The starting design is a nanobody against a bacterial DUF1573 domain-containing protein. It lies with CDR3 extended along a target strand, while CDR1 and CDR2 cover a neighbouring loop and hydrophobic patch. All structures and binding outcomes here are computed, and no design has been made or measured.

Target sequence: MALLLTTFHCSAIKDTTKEVSQLLLGTNQFDFGQIDKNSKSIATVKIGLYNSGTTPVLILKADTSCKCVKTNFENDEIPPKGTAYLSISIETKELEGPFKKKVYLKTTAKNRVELIKISGNVTD

Starting nanobody: EVQLQASGGGFVQPGGSLRLSCAASGSTISNYAMGWFRQAPGKEREFVSAIFNNPGGYSYYADSVKGRFTISRDNSKNTVYLQMNSLRAEDTATYYCAPVGVVLVDGGYLYWGQGTQVTVSS

The two are predicted to dock like this:
Amino acid sequence: MALLLTTFHCSAIKDTTKEVSQLLLGTNQFDFGQIDKNSKSIATVKIGLYNSGTTPVLILKADTSCKCVKTNFENDEIPPKGTAYLSISIETKELEGPFKKKVYLKTTAKNRVELIKISGNVTD
Amino acid sequence: EVQLQASGGGFVQPGGSLRLSCAASGSTISNYAMGWFRQAPGKEREFVSAIFNNPGGYSYYADSVKGRFTISRDNSKNTVYLQMNSLRAEDTATYYCAPVGVVLVDGGYLYWGQGTQVTVSS
């Protein structure tokens, strides 16, 4: 009889010892590679956001390291077990050569701030 | 550009096991959530499993494979694996690996690569 109770508590312990970030990203880094600014003035990537938790996640804002980086999200709420996409665009007209830029995604998830790095190389 | 090569398929009897591998070249995949997908003849491609790049490797499975299949990754080998146990005839398909949750809007997309055939038959 005591062994059945121990087995039940082992399952609960496993859940409490493996805290997973509520918000999971498709990636936290993306390299646009070579961008010819004469043929492409804006390059865009969409990054998936997955809410692994049981409560909604609200997207509060996305701060960028440069005004050349624009962000967009279609919905500011990700339901439990739901997904959303964050669009990150880089405007190339005032860039030249290699770049590295940062996006700070602020949410109500437990880890509160996600850092996303984007990079590439702008050529004439 | 990233090239993804799925391998490890073959012929197996019902109840058997196979381990698929997905090796990436051209770029590291440790930053990406990675997934396995399958397509049987005459059917649409369907999701099988995904693994995220967080510590511990948060994983998801389609209901049809849950408990039988295990996804894993080895970032030092730039590779994702799918361990398939208790195989059934309905698991017969071409299996593909791909990054999940990243879409290029104004250019090429996802490199599905060539799949690997899994055939489960007596």

Numbering is sequential along each chain, not an antibody scheme. Binder Gly101, Val103 and Val105 pair through their backbones with target Gly48, Lys46 and Thr44, and binder Asp106 forms a salt bridge with target Lys40. In CDR1, Ala33 bonds to the target's Gly26 backbone. In CDR2, Phe52 and Tyr58 share target Leu24 and Tyr50. Each trial modifies the best design so far, called the parent.

The first trial changes Asn31 to Ser, Gly101 to Phe and Leu104 to Glu, and is predicted to bind better. Ser31 bonds to target Thr27 in place of Gln29. Phe101 keeps the strand pairing and adds a ring against target Thr83, plausibly covering surface that glycine left bare. Glu104 still meets target Phe30. The pose shifts, and all three changes carry forward with shared credit.

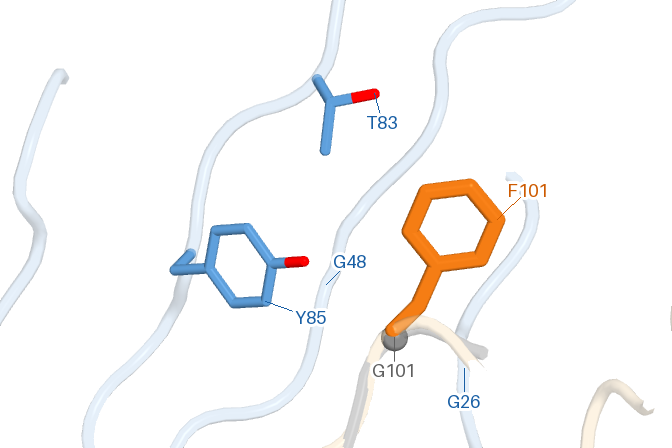
Gly101 to Phe near target Gly48 and Thr83, with the old side chain gray, the new one orange and target residues blue. The close-ups each come from a single predicted structure, whose polar contacts are dashed; a bond that most other predictions lack is treated as absent in the text.

Trial 2, Ser31 to Val and Glu104 to Phe, gives a better predicted binder. Val31 gives up the side-chain bond to target Thr27, but Phe104 offers target Phe30 an aromatic partner, probably a better match than a carboxylate. In the adjusted pose, binder Val103 reaches target Lys46 and Tyr85, while Val105 loses its backbone bond. This becomes the parent.

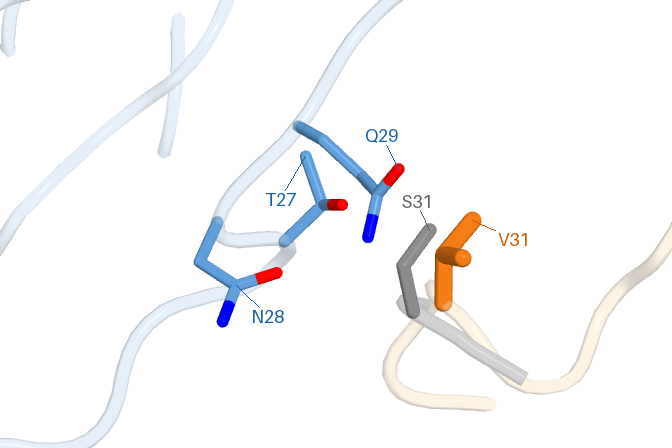
Ser31 to Val beside target Thr27, Asn28 and Gln29.

Trial 3 combines Pro55 to Gln, Val100 to Ser and Val103 to Asp, and is predicted to be neutral. The first two positions have little or no target contact. Asp103 keeps its hold on target Lys46 but misses Tyr85, so any benefit of an acid near lysine may be offset. The parent stays.

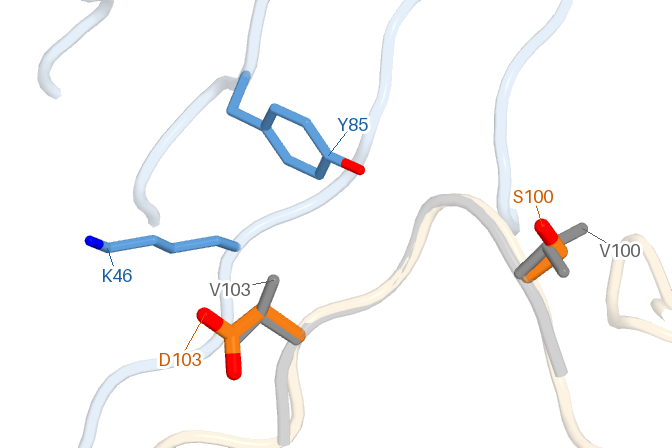
Val103 to Asp and Val100 to Ser, with target Lys46 and Tyr85.

With Phe52 to Arg, Asn54 to Pro and Gly107 to Ile, trial 4 is predicted to bind far worse. No reliable pose emerges. In the parent, Phe52 rests on target Leu24, Leu25 and Tyr50, an unlikely home for a charge. Proline and isoleucine could also restrict their loops, so the cause is unresolved.

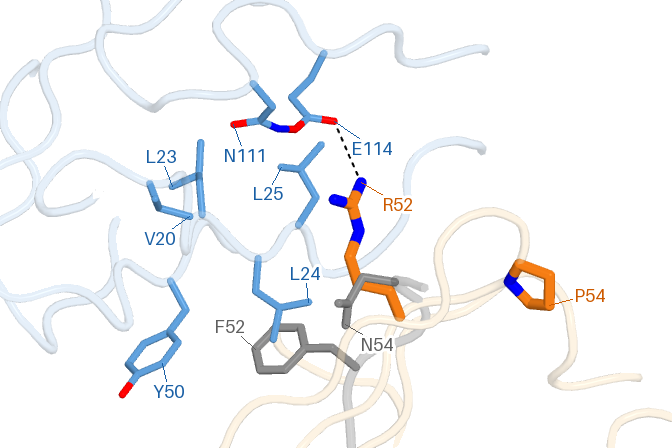
Phe52 to Arg and Asn54 to Pro near target Leu24, Leu25 and Tyr50.

In trial 5, Ala33 to Leu and Asp106 to Tyr are predicted to be strongly deleterious, leaving the binder's placement uncertain. Ala33 sits close against target Gly26, where leucine may not fit. Asp106 bonds to target Lys40 and the Thr44 backbone, and tyrosine cannot supply its charge.

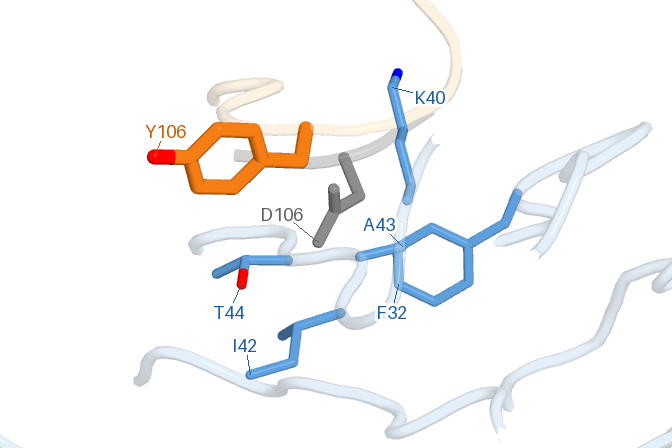
Asp106 to Tyr among target Lys40, Ala43 and Thr44.

Trial 6 changes Tyr32 to Ile, Asp106 to Glu and Gly107 to Pro, making a much poorer predicted binder. Ile32 only grazes target Thr27, which the tyrosine lay against. Glu106 preserves the salt bridge but loses target Ala43 and Thr44 as the pose moves. Its extra length, or the rigid proline next door, may disturb this turn.

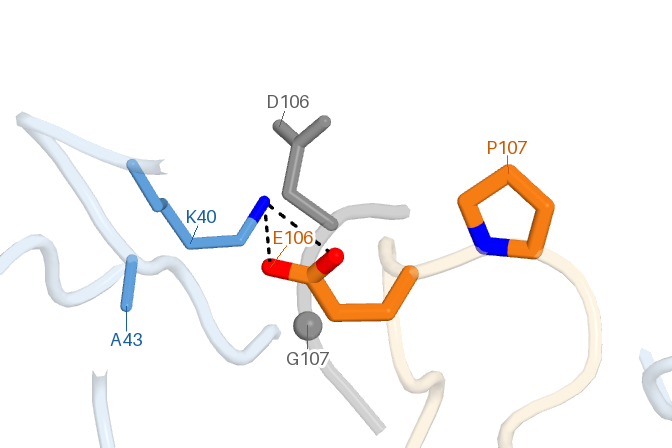
Asp106 to Glu and Gly107 to Pro near target Lys40 and Ala43, with the old binder laid onto the new pose.

Pro55 to Trp, Tyr58 to Leu and Asp106 to Gln make up trial 7, which is predicted to bind much worse. Trp55 finds no partner. Tyr58 spanned target Val20, Leu24, Tyr50 and Ser52, whereas leucine reaches only Leu24. Gln106 still bonds to the target's Thr44 backbone but cannot form the salt bridge. Either loss could matter.

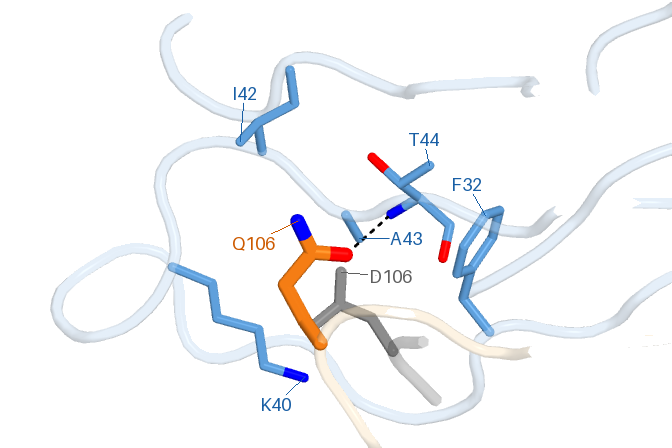
Asp106 to Gln beside target Lys40, Ala43 and Thr44.

Trial 8 takes Phe52 to Ile, Phe101 to Leu and Phe104 to Glu, and predicted binding is far worse. Ile52 retains only target Leu24, Leu101 trades target Thr83 for Gly26, and Glu104 returns a charge to target Phe30. The smaller hydrophobes apparently lack the reach of the rings.

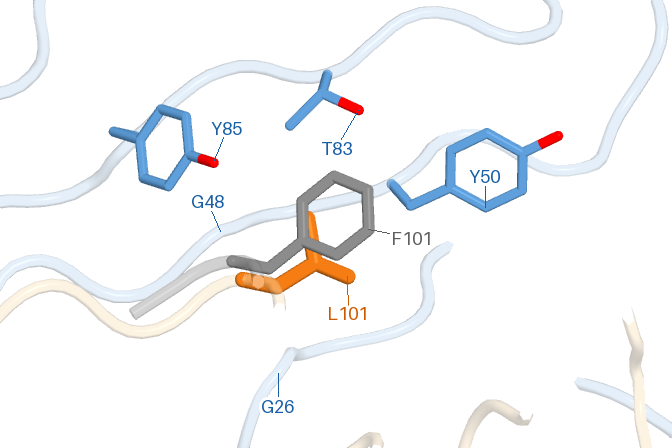
Phe101 to Leu near target Gly26, Gly48 and Thr83.

For trial 9, Val31 to Ser, Val103 to Glu and Leu110 to Ile are together predicted to be beneficial. Ser31 recovers its side-chain bond to target Thr27. Glu103 lies along target Lys46 and Tyr85, plausibly combining valine's packing with a complementary charge, although no salt bridge appears. Ile110 stays off the interface, and binder Gly108 gains a backbone bond to target Phe32. This design is the new parent.

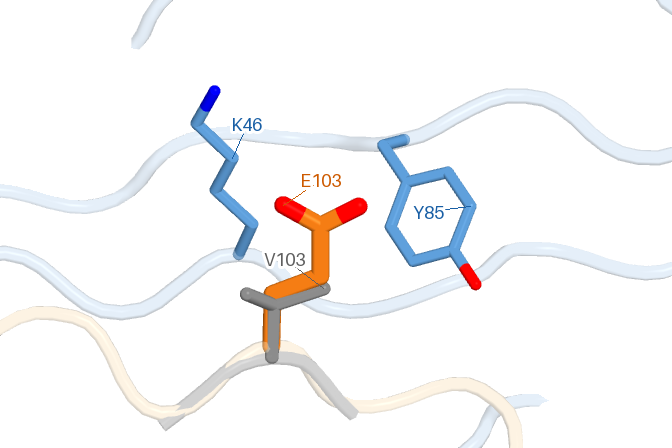
Val103 to Glu beside target Lys46 and Tyr85.

Trial 10, Ser31 to Asn and Phe101 to Gly, is predicted to bind worse. Asn31 keeps the bonds to target Thr27 and adds one to Gln29. Gly101 still pairs with the strand, but the ring's packing on target Gly48, Tyr50 and Thr83 disappears, which is the likelier cost. The parent is kept.

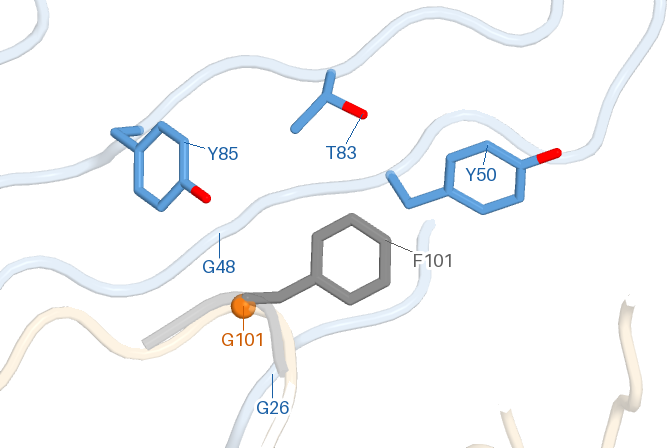
Phe101 to Gly near target Gly48, Tyr50 and Thr83.

Phe52 to Leu, Asn54 to Tyr and Phe101 to Asp yield a far poorer predicted binder in trial 11. The model finds no dependable arrangement. Two rings that met target Tyr50 are gone, and a bulky tyrosine replaces the asparagine against target Leu24, so several causes are possible.

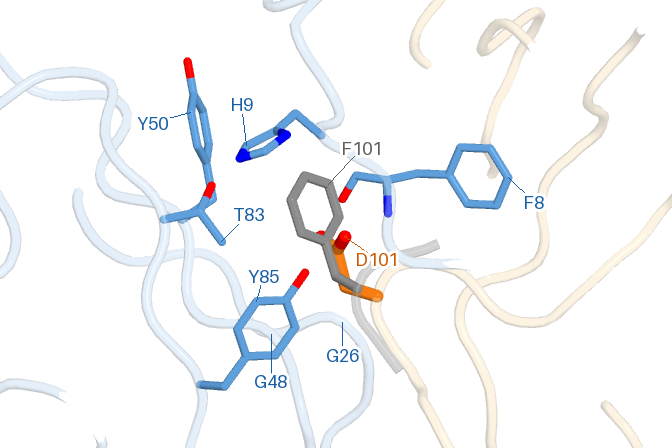
Phe101 to Asp with target Gly48, Tyr50 and Thr83.

In trial 12, Phe52 to Tyr, Phe101 to Gln and Val102 to Ala are predicted to be highly deleterious. The complex cannot be placed with confidence. The changes add polarity at two packing sites and trim the valine that lay on target Gly26 and Thr27. The effect of the added hydroxyl at 52 cannot be separated from the rest.

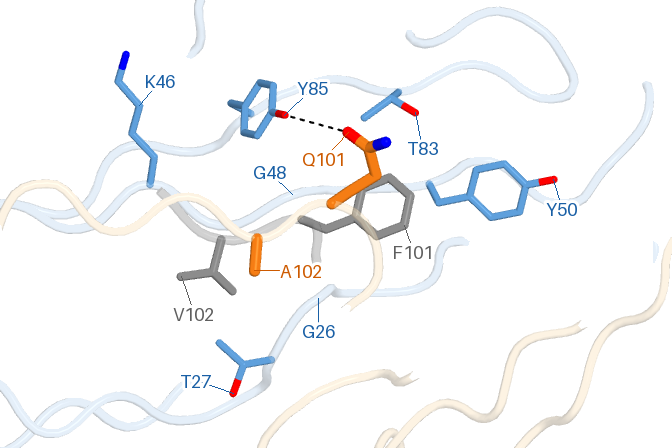
Phe101 to Gln and Val102 to Ala near target Gly26, Thr27 and Gly48.

Trial 13 introduces Phe104 to Tyr, Gly107 to Ser and Gly108 to Thr, and is predicted to bind far worse. Tyr104 actually gains contact with target Phe32 and a hydrogen bond to Lys40. However, the backbone bonds from binder 108 to target Phe32 and from Asp106 to target Thr44 vanish. The turn may need its glycines' flexibility.

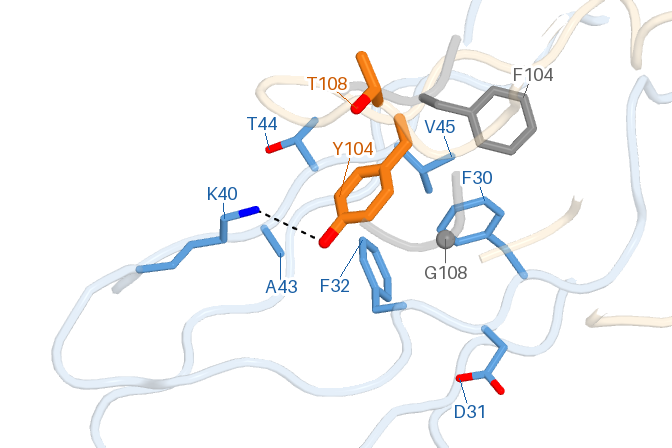
Phe104 to Tyr and Gly108 to Thr near target Phe30, Phe32 and Lys40.

With Phe101 to Asp and Glu103 to Phe, trial 14 is a much poorer predicted binder. Asp101 hydrogen-bonds to target Tyr85 but leaves Tyr50 and Thr83, while Phe103 keeps the glutamate's partners without its charge. The pose shifts and binder Asp106 loses its salt bridge. The new hydrogen bond seems inadequate compensation.

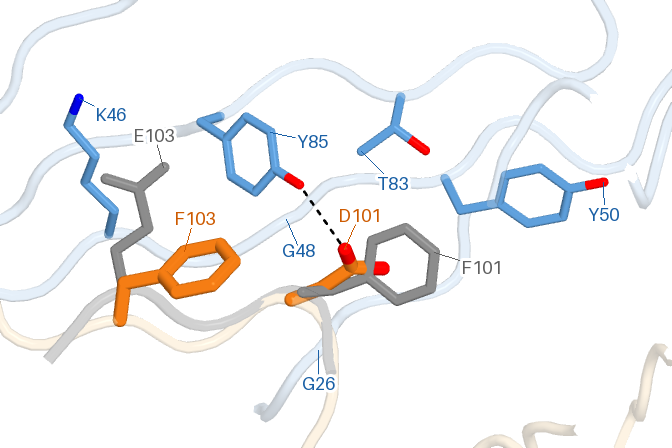
Phe101 to Asp and Glu103 to Phe near target Lys46, Gly48 and Tyr85.

Trial 15 changes Phe101 to Tyr, Phe104 to Gly and Gly108 to Ile, and predicted binding is much worse. Tyr101 keeps most of the ring's contacts, making it the less likely culprit. Gly104 abandons target Phe30, and Ile108 takes up that contact while losing the backbone bond to target Phe32.

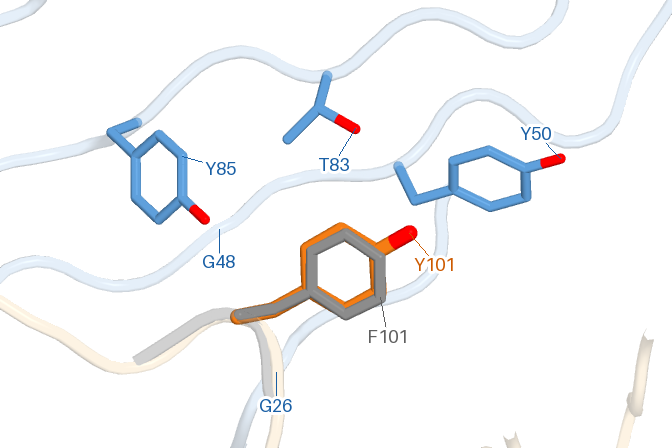
Phe101 to Tyr near target Gly48, Tyr50 and Thr83.

In trial 16, Ser31 to Asn, Tyr58 to Phe and Gly108 to Glu are predicted to be deleterious. Asn31 remains well bonded, and Phe58 covers the same patch as tyrosine. Glu108 loses the backbone bond to target Phe32, and binder Glu103 slips off target Tyr85, which may explain the decline.

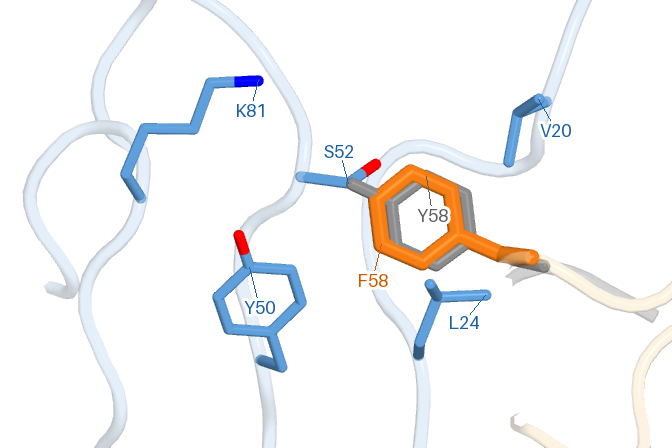
Tyr58 to Phe against target Val20, Leu24, Tyr50 and Ser52.

The best design is that of trial 9, predicted to bind far better than the start and with a confidently modelled interface. It carries Asn31 to Ser, Gly101 to Phe, Val103 to Glu, Leu104 to Phe and Leu110 to Ile.

Final nanobody: EVQLQASGGGFVQPGGSLRLSCAASGSTISSYAMGWFRQAPGKEREFVSAIFNNPGGYSYYADSVKGRFTISRDNSKNTVYLQMNSLRAEDTATYYCAPVFVEFVDGGYIYWGQGTQVTVSS

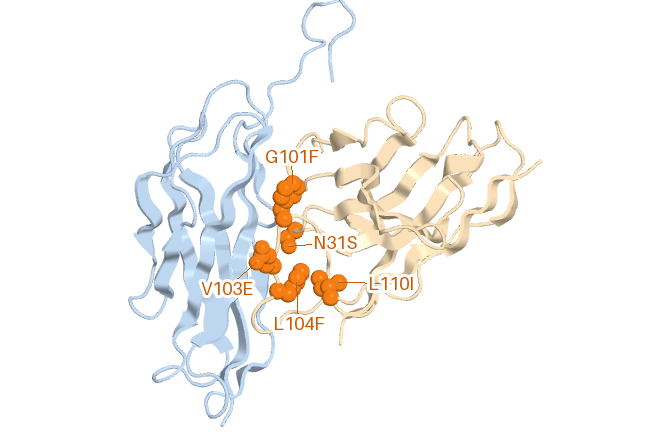
The whole final complex, with the target pale blue, the binder pale orange and side chains that differ from the start as orange spheres.

Since the changes came in groups, preferences at single positions are inferences. The predictions favor a CDR3 paired along target Thr44 to Gly48, with Phe101 covering target Tyr50 and Thr83 and Phe104 against target Phe30. They favor Glu103 beside target Lys46 and Tyr85, and the short, acidic Asp106 linking target Lys40 and Thr44, followed by glycines at 107 and 108. CDR2 appears to need aromatic rings at 52 and 58 over target Leu24 and Tyr50, and CDR1 does well with small residues at 31 and 33 against target Gly26 and Thr27. Avoid shrinking or charging the aromatic positions, replacing Asp106 or crowding the glycine turn, even for an extra hydrogen bond.